# Mutating a nanobody against a cupin protein

The target is an (S)-ureidoglycine aminohydrolase cupin domain-containing protein from Pseudomonadota.

Target sequence: MTNPAHVIAFETNGAPRATRVDDPALVDAPYDSKSWRCFESTDGRALSGIWEAGPHLERCACDYDEMCHILEGQVRLTDAEGAQRVFGPGDSFVVAAGFVGTWENLTHVRKVFFILTAAAI

Starting nanobody: QVQLQESGGGLVQPGGSLRLSCAASGFTFRGGYSYWVRQAPEKGLEWVSTIVGDGGYTYYKDSVKGRFTVSRDNAKNTLYLQMNSLKPEDAAQYYCAKIPRYIPHLADSDSTKKYRGQGTQVTVSS

Predicted structure:
């Protein structure tokens, strides 16, 4: 299938990038994730695609911006002062640079993401 | 080659203070995740504090908030941990560590790629 020039469809029918997160700075309990990198900008500062993982709790101190759109499951964001928000299917939000807190998959989660960094990836 | 060297550990009384330093060579502390973990003899590695990004955002384990301060001197390429009001439960081997780049989903991201020093011992005794 040929897309229009400069149009990138997000598809997950290829092999994902599998990642195991087990560093004690990030998690108390290890978890596995899968991602499909559907778009990478030519300057190396943007990455977008599909991500999924089972339940986990990860400590975050973000120096990048990430837009998330939840396709499946429930995610809880907690900031450094304990304020919390849960997002579910159909929700869109940004975790902006400067966020300090935790990201928790309450369930298996599948999301669309778009990450922008100040420096090339 | 990348090297991290911790220093500043020692023996201190409860309520006392110590300042740990971690000098880096072969990379800079600026950017990425720079952090302290500790290990007591009967426990696994425990995360203590993180400083991240060019802006230096900081994050602490709840049990050390208000007592410990992580900071970074980019000119000296050195990470610090100021530890005040030390308690017996803070006694441990302290390690500094670096994850040069961890952004989930990115092509160059590698959650197992990290650097850690040899550690410095903190002993708190009555």
């Amino acid at each position: 299938m040929t897309n229009p020039a400069h149009v990138i469809a997000f598809e997950t029918n290829g092999a994902p990038r599998a990642t195991r997160v087990d560093d004690p700075a990030l998690v108390d309990a290890p978890y596995d994730s899968k991602s499909w990198r559907c778009f990478e900008s030519t300057d190396g500062r943007a990455l977008s695609g599909i991500w999924e993982a089972g339940p986990h709790l990860e400590r975050c101190a973000c120096d990048y911006d990430e837009m998330c759109h939840i396709l499946e499951g429930q995610v809880r964001l907690t900031d450094a002062e304990g304020a919390q928000r849960v997002f579910g299917p159909g929700d869109s939000f940004v975790v902006a640079a400067g966020f300090v807190g935790t990201w928790e998959n309450l369930t298996h989660v599948r999301k669309v993401f778009f990450i922008l960094t100040a420096a090339a990836i | 080659q990348v090297q991290l060297q911790e220093s500043g550990g020692g023996l201190v009384q409860p309520g006392g203070s110590l300042r740990l330093s971690c000098a880096a060579s072969g990379f800079t502390f600026r950017g990425g995740y720079s952090y302290w973990v500790r290990q007591a003899p009967e426990k696994g590695l425990e995360w203590v504090s993180t400083i991240v990004g060019d802006g230096g955002y900081t994050y602490y384990k709840d049990s050390v908030k208000g007592r410990f301060t992580v900071s970074r001197d980019n000119a000296k390429n050195t990470l610090y941990l100021q530890m005040n009001s030390l308690k017996p439960e803070d006694a441990a081997q302290y390690y500094c560590a670096k994850i040069p780049r961890y952004i989930p989903h990115l092509a160059d991201s590698d959650s197992t790629k990290k650097y850690r020093g040899q550690g410095t011992q903190v002993t708190v005794s009555s």

However plausible, the structures and binding effects described here are computed predictions, not measurements.

## Round 1

Binder R101 hydrogen-bonds to the target backbone at A119 and A120, and binder H105 to target E66. What does R101F/H105N do?

Result: The pair is predicted to be tolerated, but is not kept. F101 loses the backbone bonds, while N105 bonds to target E66 and K111, perhaps compensating.

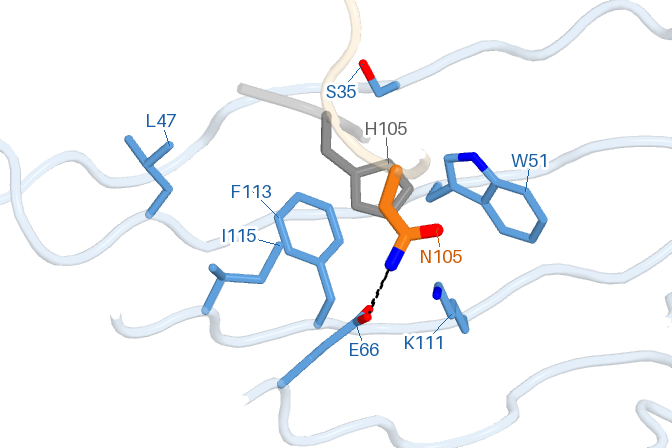
H105N near target W51, E66 and K111, with the old side chain gray, the new orange and the target blue. Dashes in these pictures mark polar contacts in a single prediction; the description keeps to bonds found in a majority of the models.

## Round 2

Binder Y59 lies against target R59 and V100 and bonds to the G101 backbone; binder L106 touches target L47 and I121. How does Y59F/L106V fare?

Result: Little change is expected, and the parent sequence stays. F59 loses its hydrogen bond, possibly offset by one from V106's backbone to target R37.

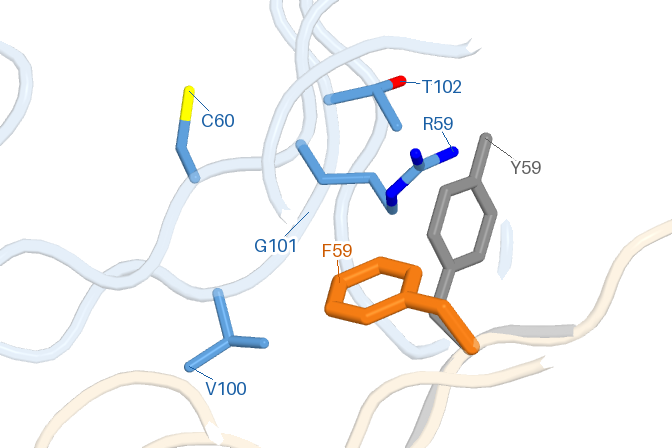
Y59F near target R59, V100 and G101, with the old binder overlaid on the new pose.

## Round 3

What if Y59L removes the binder's ring beside target R59 along with the hydroxyl that reaches target G101?

Result: The design is more likely to bind, by the model, and becomes the parent sequence. L59 contacts target A61 and V100, suggesting that compact nonpolar packing matters more here than the hydrogen bond.

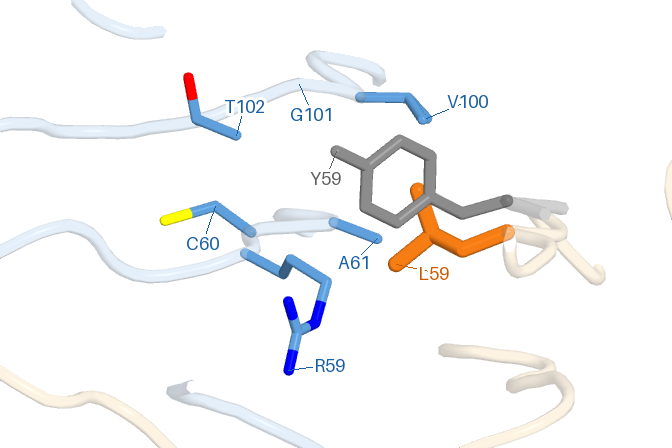
Y59L near target A61 and V100.

## Round 4

In CDR3, binder P104 rests on target E58. What follows from P104R?

Result: The mutation is predicted to be neutral and is set aside. R104 reaches target C60 and W103 and forms a salt bridge with E66, but binder H105 loses its E66 packing, so the effects may cancel.

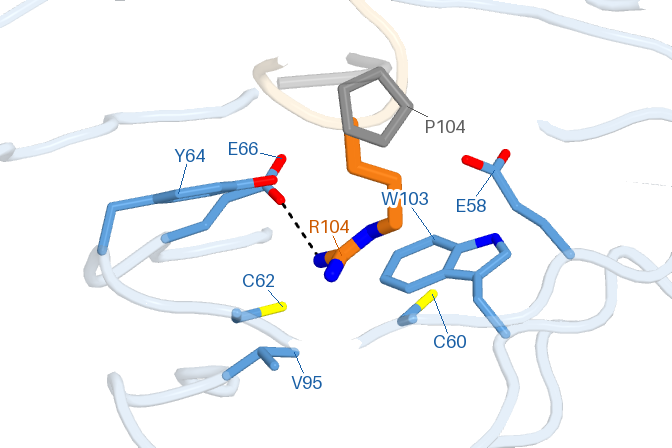
P104R near target E58, E66 and W103.

## Round 5

Binder R101 touches target I121, and binder A107 meets target K34 and S35. What about R101H/A107D?

Result: This is expected to hurt and is dropped. D107 pairs with target R37, but H101 only grazes target I121. Binder H105 also loses its bonds to target E66 and K111, plausibly the greater cost.

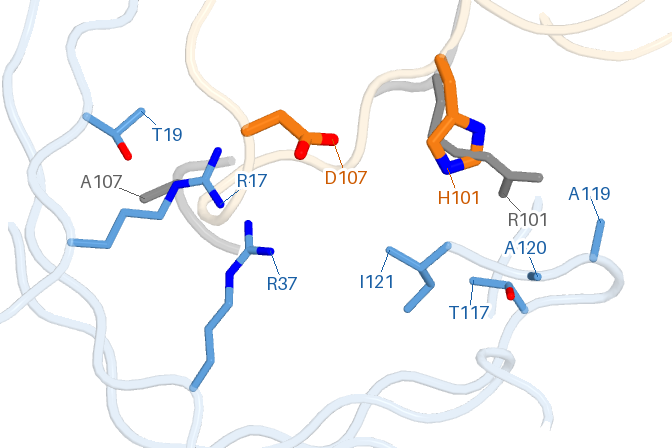
R101H/A107D near target R37 and I121.

## Round 6

Binder I99 makes only glancing contact with target D23 and L26. How does I99R fare?

Result: The model finds it less likely to bind, so I99 stays. R99 forms a salt bridge with target D23 but may disturb its neighbours: binder Y33 leaves target L26, and binder Y102 loses its bond to target E58.

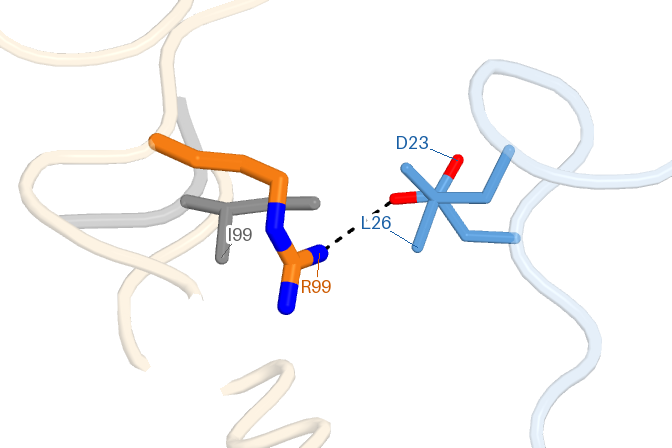
I99R near target D23 and L26.

## Round 7

Binder Y33 contacts target L26 and A61, binder Y57 covers target G98 and V100, and binder P104 meets target E58. What does Y33A/Y57F/P104R do?

Result: The trio is predicted to be advantageous and is carried forward. A33 makes little contact, F57 retains target V100, and R104 lies against target E58, C60 and W103. The pose shifts, bringing framework V37 and L45 onto target A25 and P24. Since P104R alone changes little, trimming one or both tyrosines may permit a better fit.

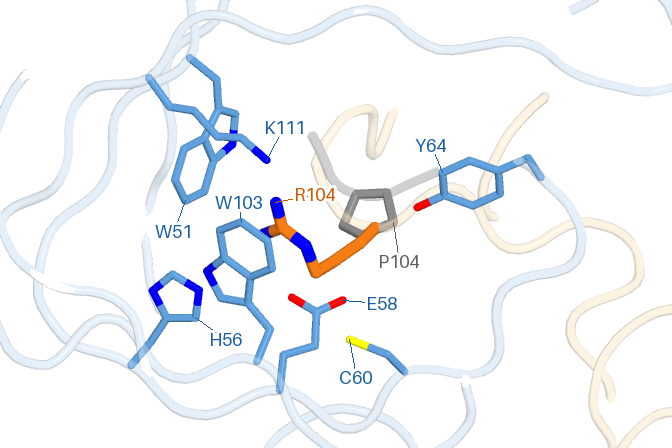
P104R near target E58, C60 and W103.

## Round 8

Binder I99 now rests against target L26. What does I99R do in this setting?

Result: It is predicted to be severely damaging and is discarded. The salt bridge to target D23 forms, but binder V37 loses target A25 and binder R101 loses target T117. Accommodating arginine may strain this parent sequence's fit.

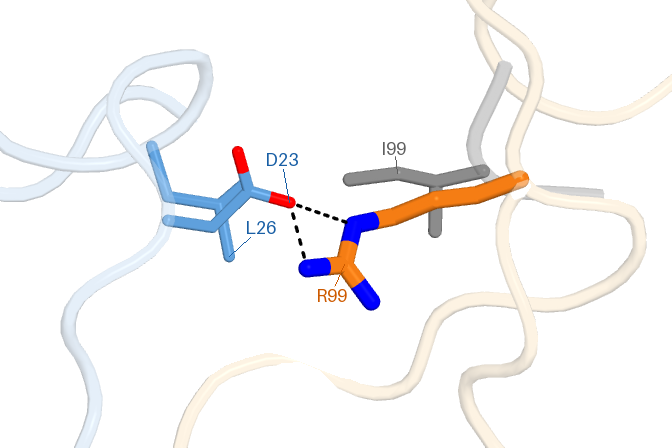
I99R beside target D23 and L26.

## Round 9

Binder L59 touches target A80 and V100, while binder R104 contacts target E58, C60, Y64 and W103. What if L59Y/R104P restores the original residues?

Result: The design is far less likely to bind, by the model, and is rejected. No reliable pose emerges, so contacts cannot explain the loss or divide it between the mutations.

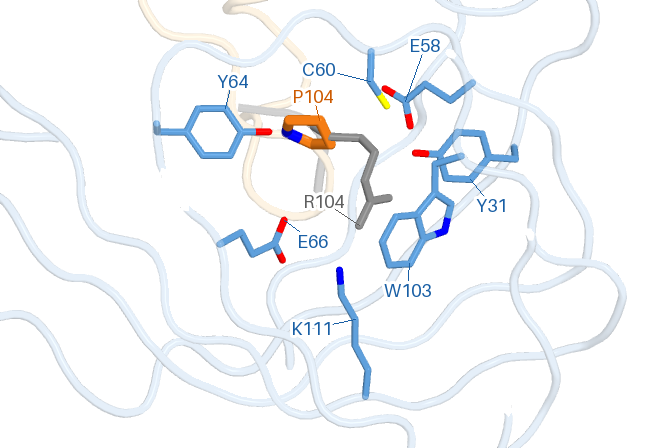
R104P with target E58, Y64 and W103.

## Round 10

Binder V52 contacts target A61 and V100, and binder K114 forms a salt bridge with target D23. How does V52A/K114T fare?

Result: The pair is expected to help and joins the parent sequence. A52 only brushes its partners, T114 hydrogen-bonds to target D23, and binder L59 gains target G101. Shorter side chains may let the surfaces settle together, although binder R101 loses hydrogen bonds.

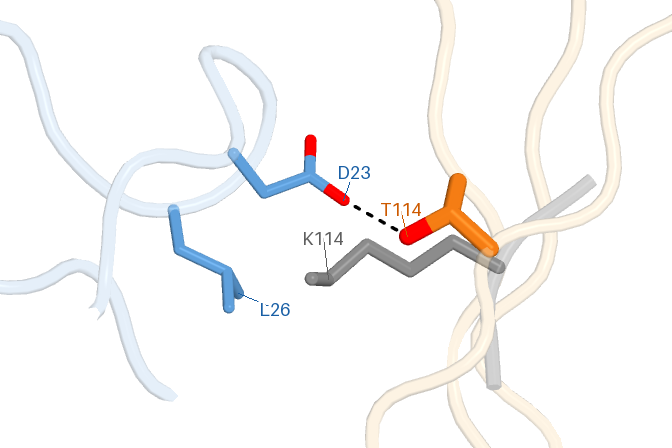
K114T near target D23 and L26.

## Round 11

Binder I99 still touches target L26, while binder D110 has no lasting target contact. What comes of I99R/D110P?

Result: This is predicted to be advantageous, and both mutations are kept. R99 pairs with target D23 while retaining L26, and binder R101 regains its backbone bonds. The earlier removal of K114 may have freed D23 for arginine, or P110, which makes no stable contact, may stiffen CDR3. Neither effect is isolated.

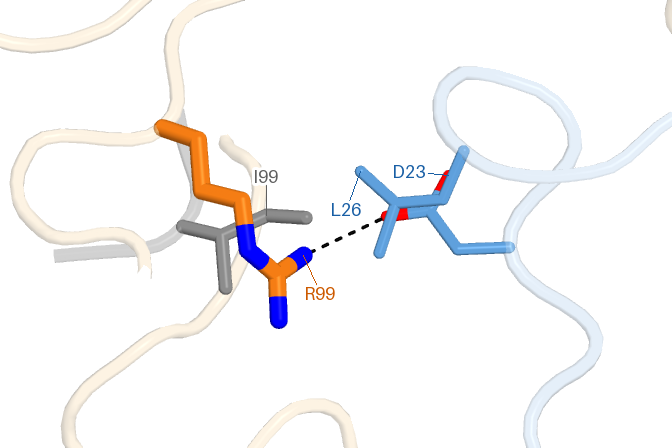
I99R with target D23 and L26.

## Round 12

Binder Y35 lies on target A25, and binder R101 bonds to target A119 and A120. What does Y35I/R101Y do?

Result: It is expected to hurt greatly, so the parent sequence stands. I35 keeps target A25, but Y101 trades the backbone bonds for contact with target T117. Binder Y102 loses target C60, A61 and C62, suggesting a wider disturbance of CDR3.

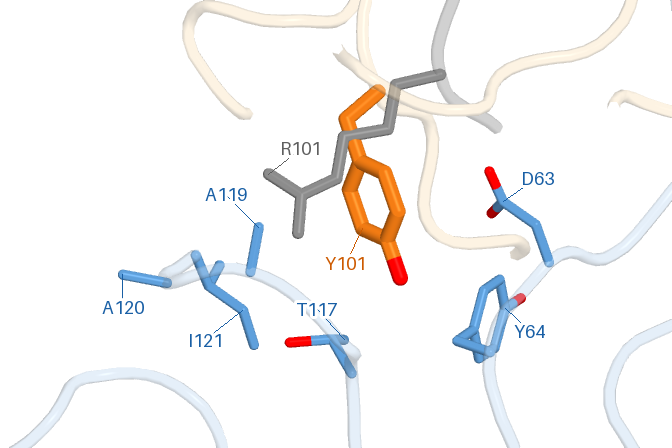
R101Y near target T117, A119 and A120.

## Round 13

In CDR2, binder G55 has no persistent contact with the target. Does G55E matter?

Result: By the model, the mutant is more likely to bind, and it is adopted. E55 has no persistent partner either, so contacts leave the gain unexplained.

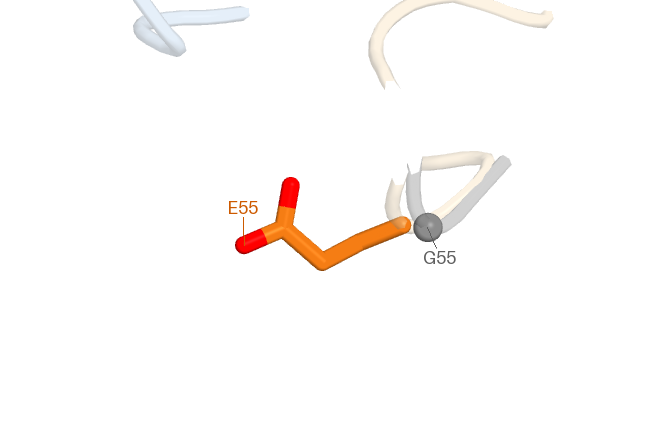
G55E, with no target residue close enough to draw.

## Round 14

Binder F57 and L59 share target A80 and V100, and binder L106 touches target I121. What about F57H/L59W/L106S?

Result: The combination is predicted to be highly damaging and is dropped. H57 keeps its partners, W59 exchanges target A80 and G101 for R59, and S106 loses target I121. Binder H105 and D108 lose bonds to target E66 and R17. Bulk at 59 or polarity at 57 or 106 could be responsible.

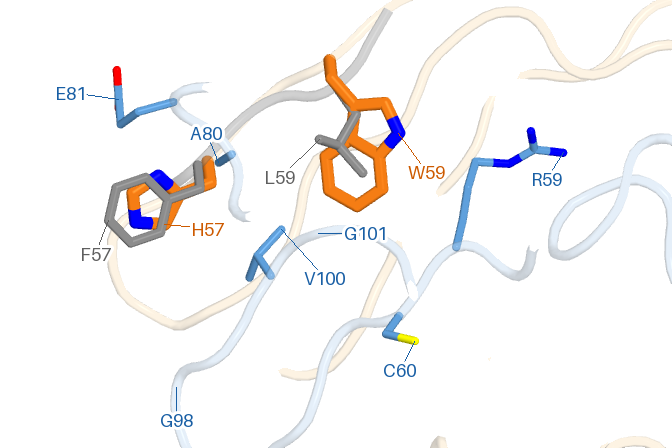
F57H/L59W near target R59, A80 and V100.

## Round 15

Binder L106 rests on target I121. Does moving its branch with L106I matter?

Result: The swap is predicted to be tolerated, though it is not retained. I106 keeps target I121 and adds R37, so either nonpolar shape seems to serve.

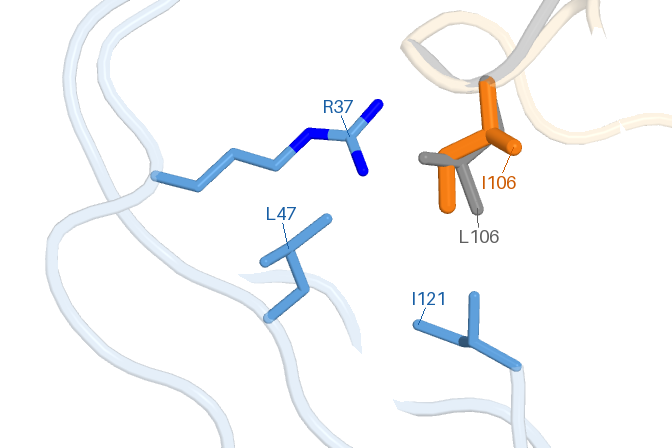
L106I near target R37 and I121.

## Round 16

Binder L106 meets target I121, while binder D108 pairs with target R17 and touches T19. How does L106Y/D108A fare?

Result: The design is about as likely to bind, by the model, and the parent sequence stays. Y106 spreads across target R37, L47 and I121, perhaps making up for the lost salt bridge.

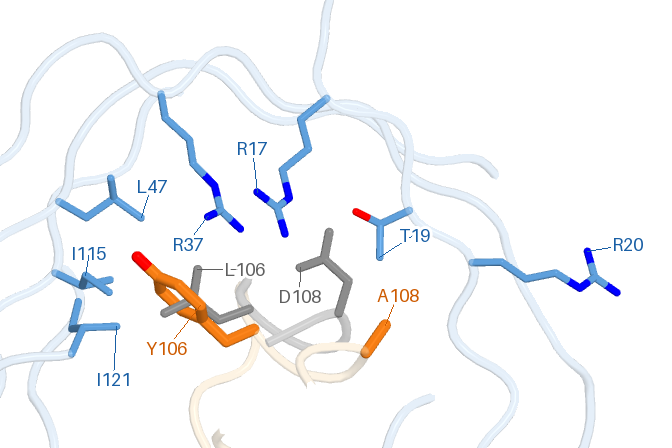
L106Y/D108A near target R17, R37, L47 and I121.

## Round 17

Binder A33 grazes target A61, and binder R99 engages target D23 and L26. What follows from A33V/R99N?

Result: The pair is expected to hurt badly and is not kept. V33 contacts target A61, but N99 holds neither former partner, and binder A52 and F57 lose some packing. The missing salt bridge, crowding by valine, or both may explain it.

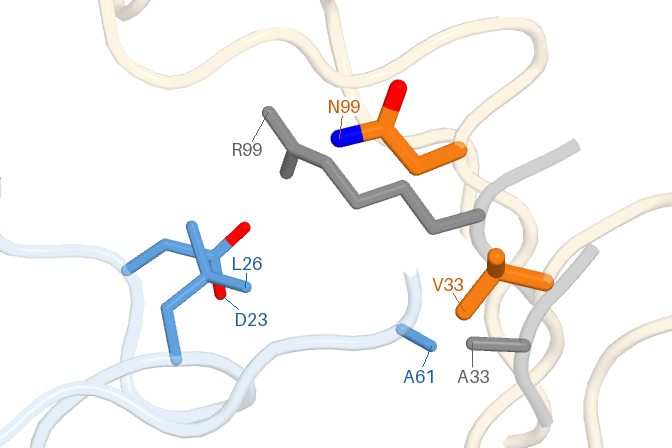
A33V/R99N near target D23, L26 and A61.

## What this target wants

The best design, from round 13, carries Y33A/V52A/G55E/Y57F/Y59L/I99R/P104R/D110P/K114T. By the model, it is far more likely to bind than the start, and its interface is confidently predicted.

Final nanobody: QVQLQESGGGLVQPGGSLRLSCAASGFTFRGGASYWVRQAPEKGLEWVSTIAGDEGFTLYKDSVKGRFTVSRDNAKNTLYLQMNSLKPEDAAQYYCAKRPRYIRHLADSPSTKTYRGQGTQVTVSS

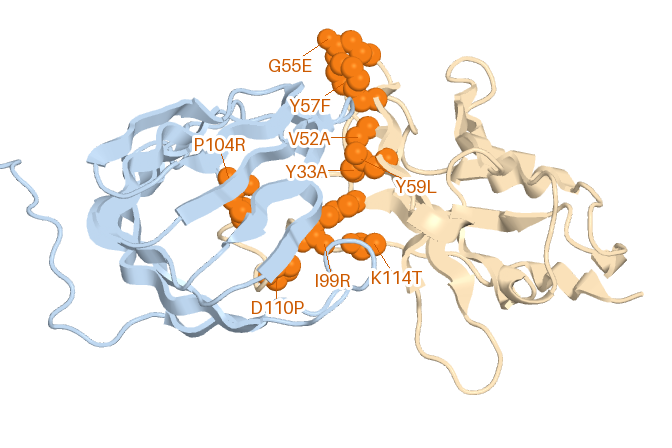
The final complex, with the target pale blue, the binder pale orange and the mutated side chains as orange spheres.

The predictions favor nonpolar binder residues F57 and L59 over target A80 and V100, with small side chains at binder positions 33 and 52. Binder Y35, L45 and W47 cover the target loop at P24 and A25.

In CDR3, they favor aromatic Y102 along target C60 to C62, long R104 against target W103, and a hydrogen-bonding residue at 105 for target E66 and K111. Binder R101 holds the target backbone at A119 and A120, while binder position 106 accepts several hydrophobic shapes against target I121. Binder R99 opposite target D23 is favored only in the setting that includes A52, P110 and T114. Binder E55 is favored without a clear partner.

The predictions argue against combinations that add bulk at binder position 59 while making 57 and 106 polar, or that loosen binder Y102 or H105. A new salt bridge is not expected to help by itself when neighbouring contacts are lost.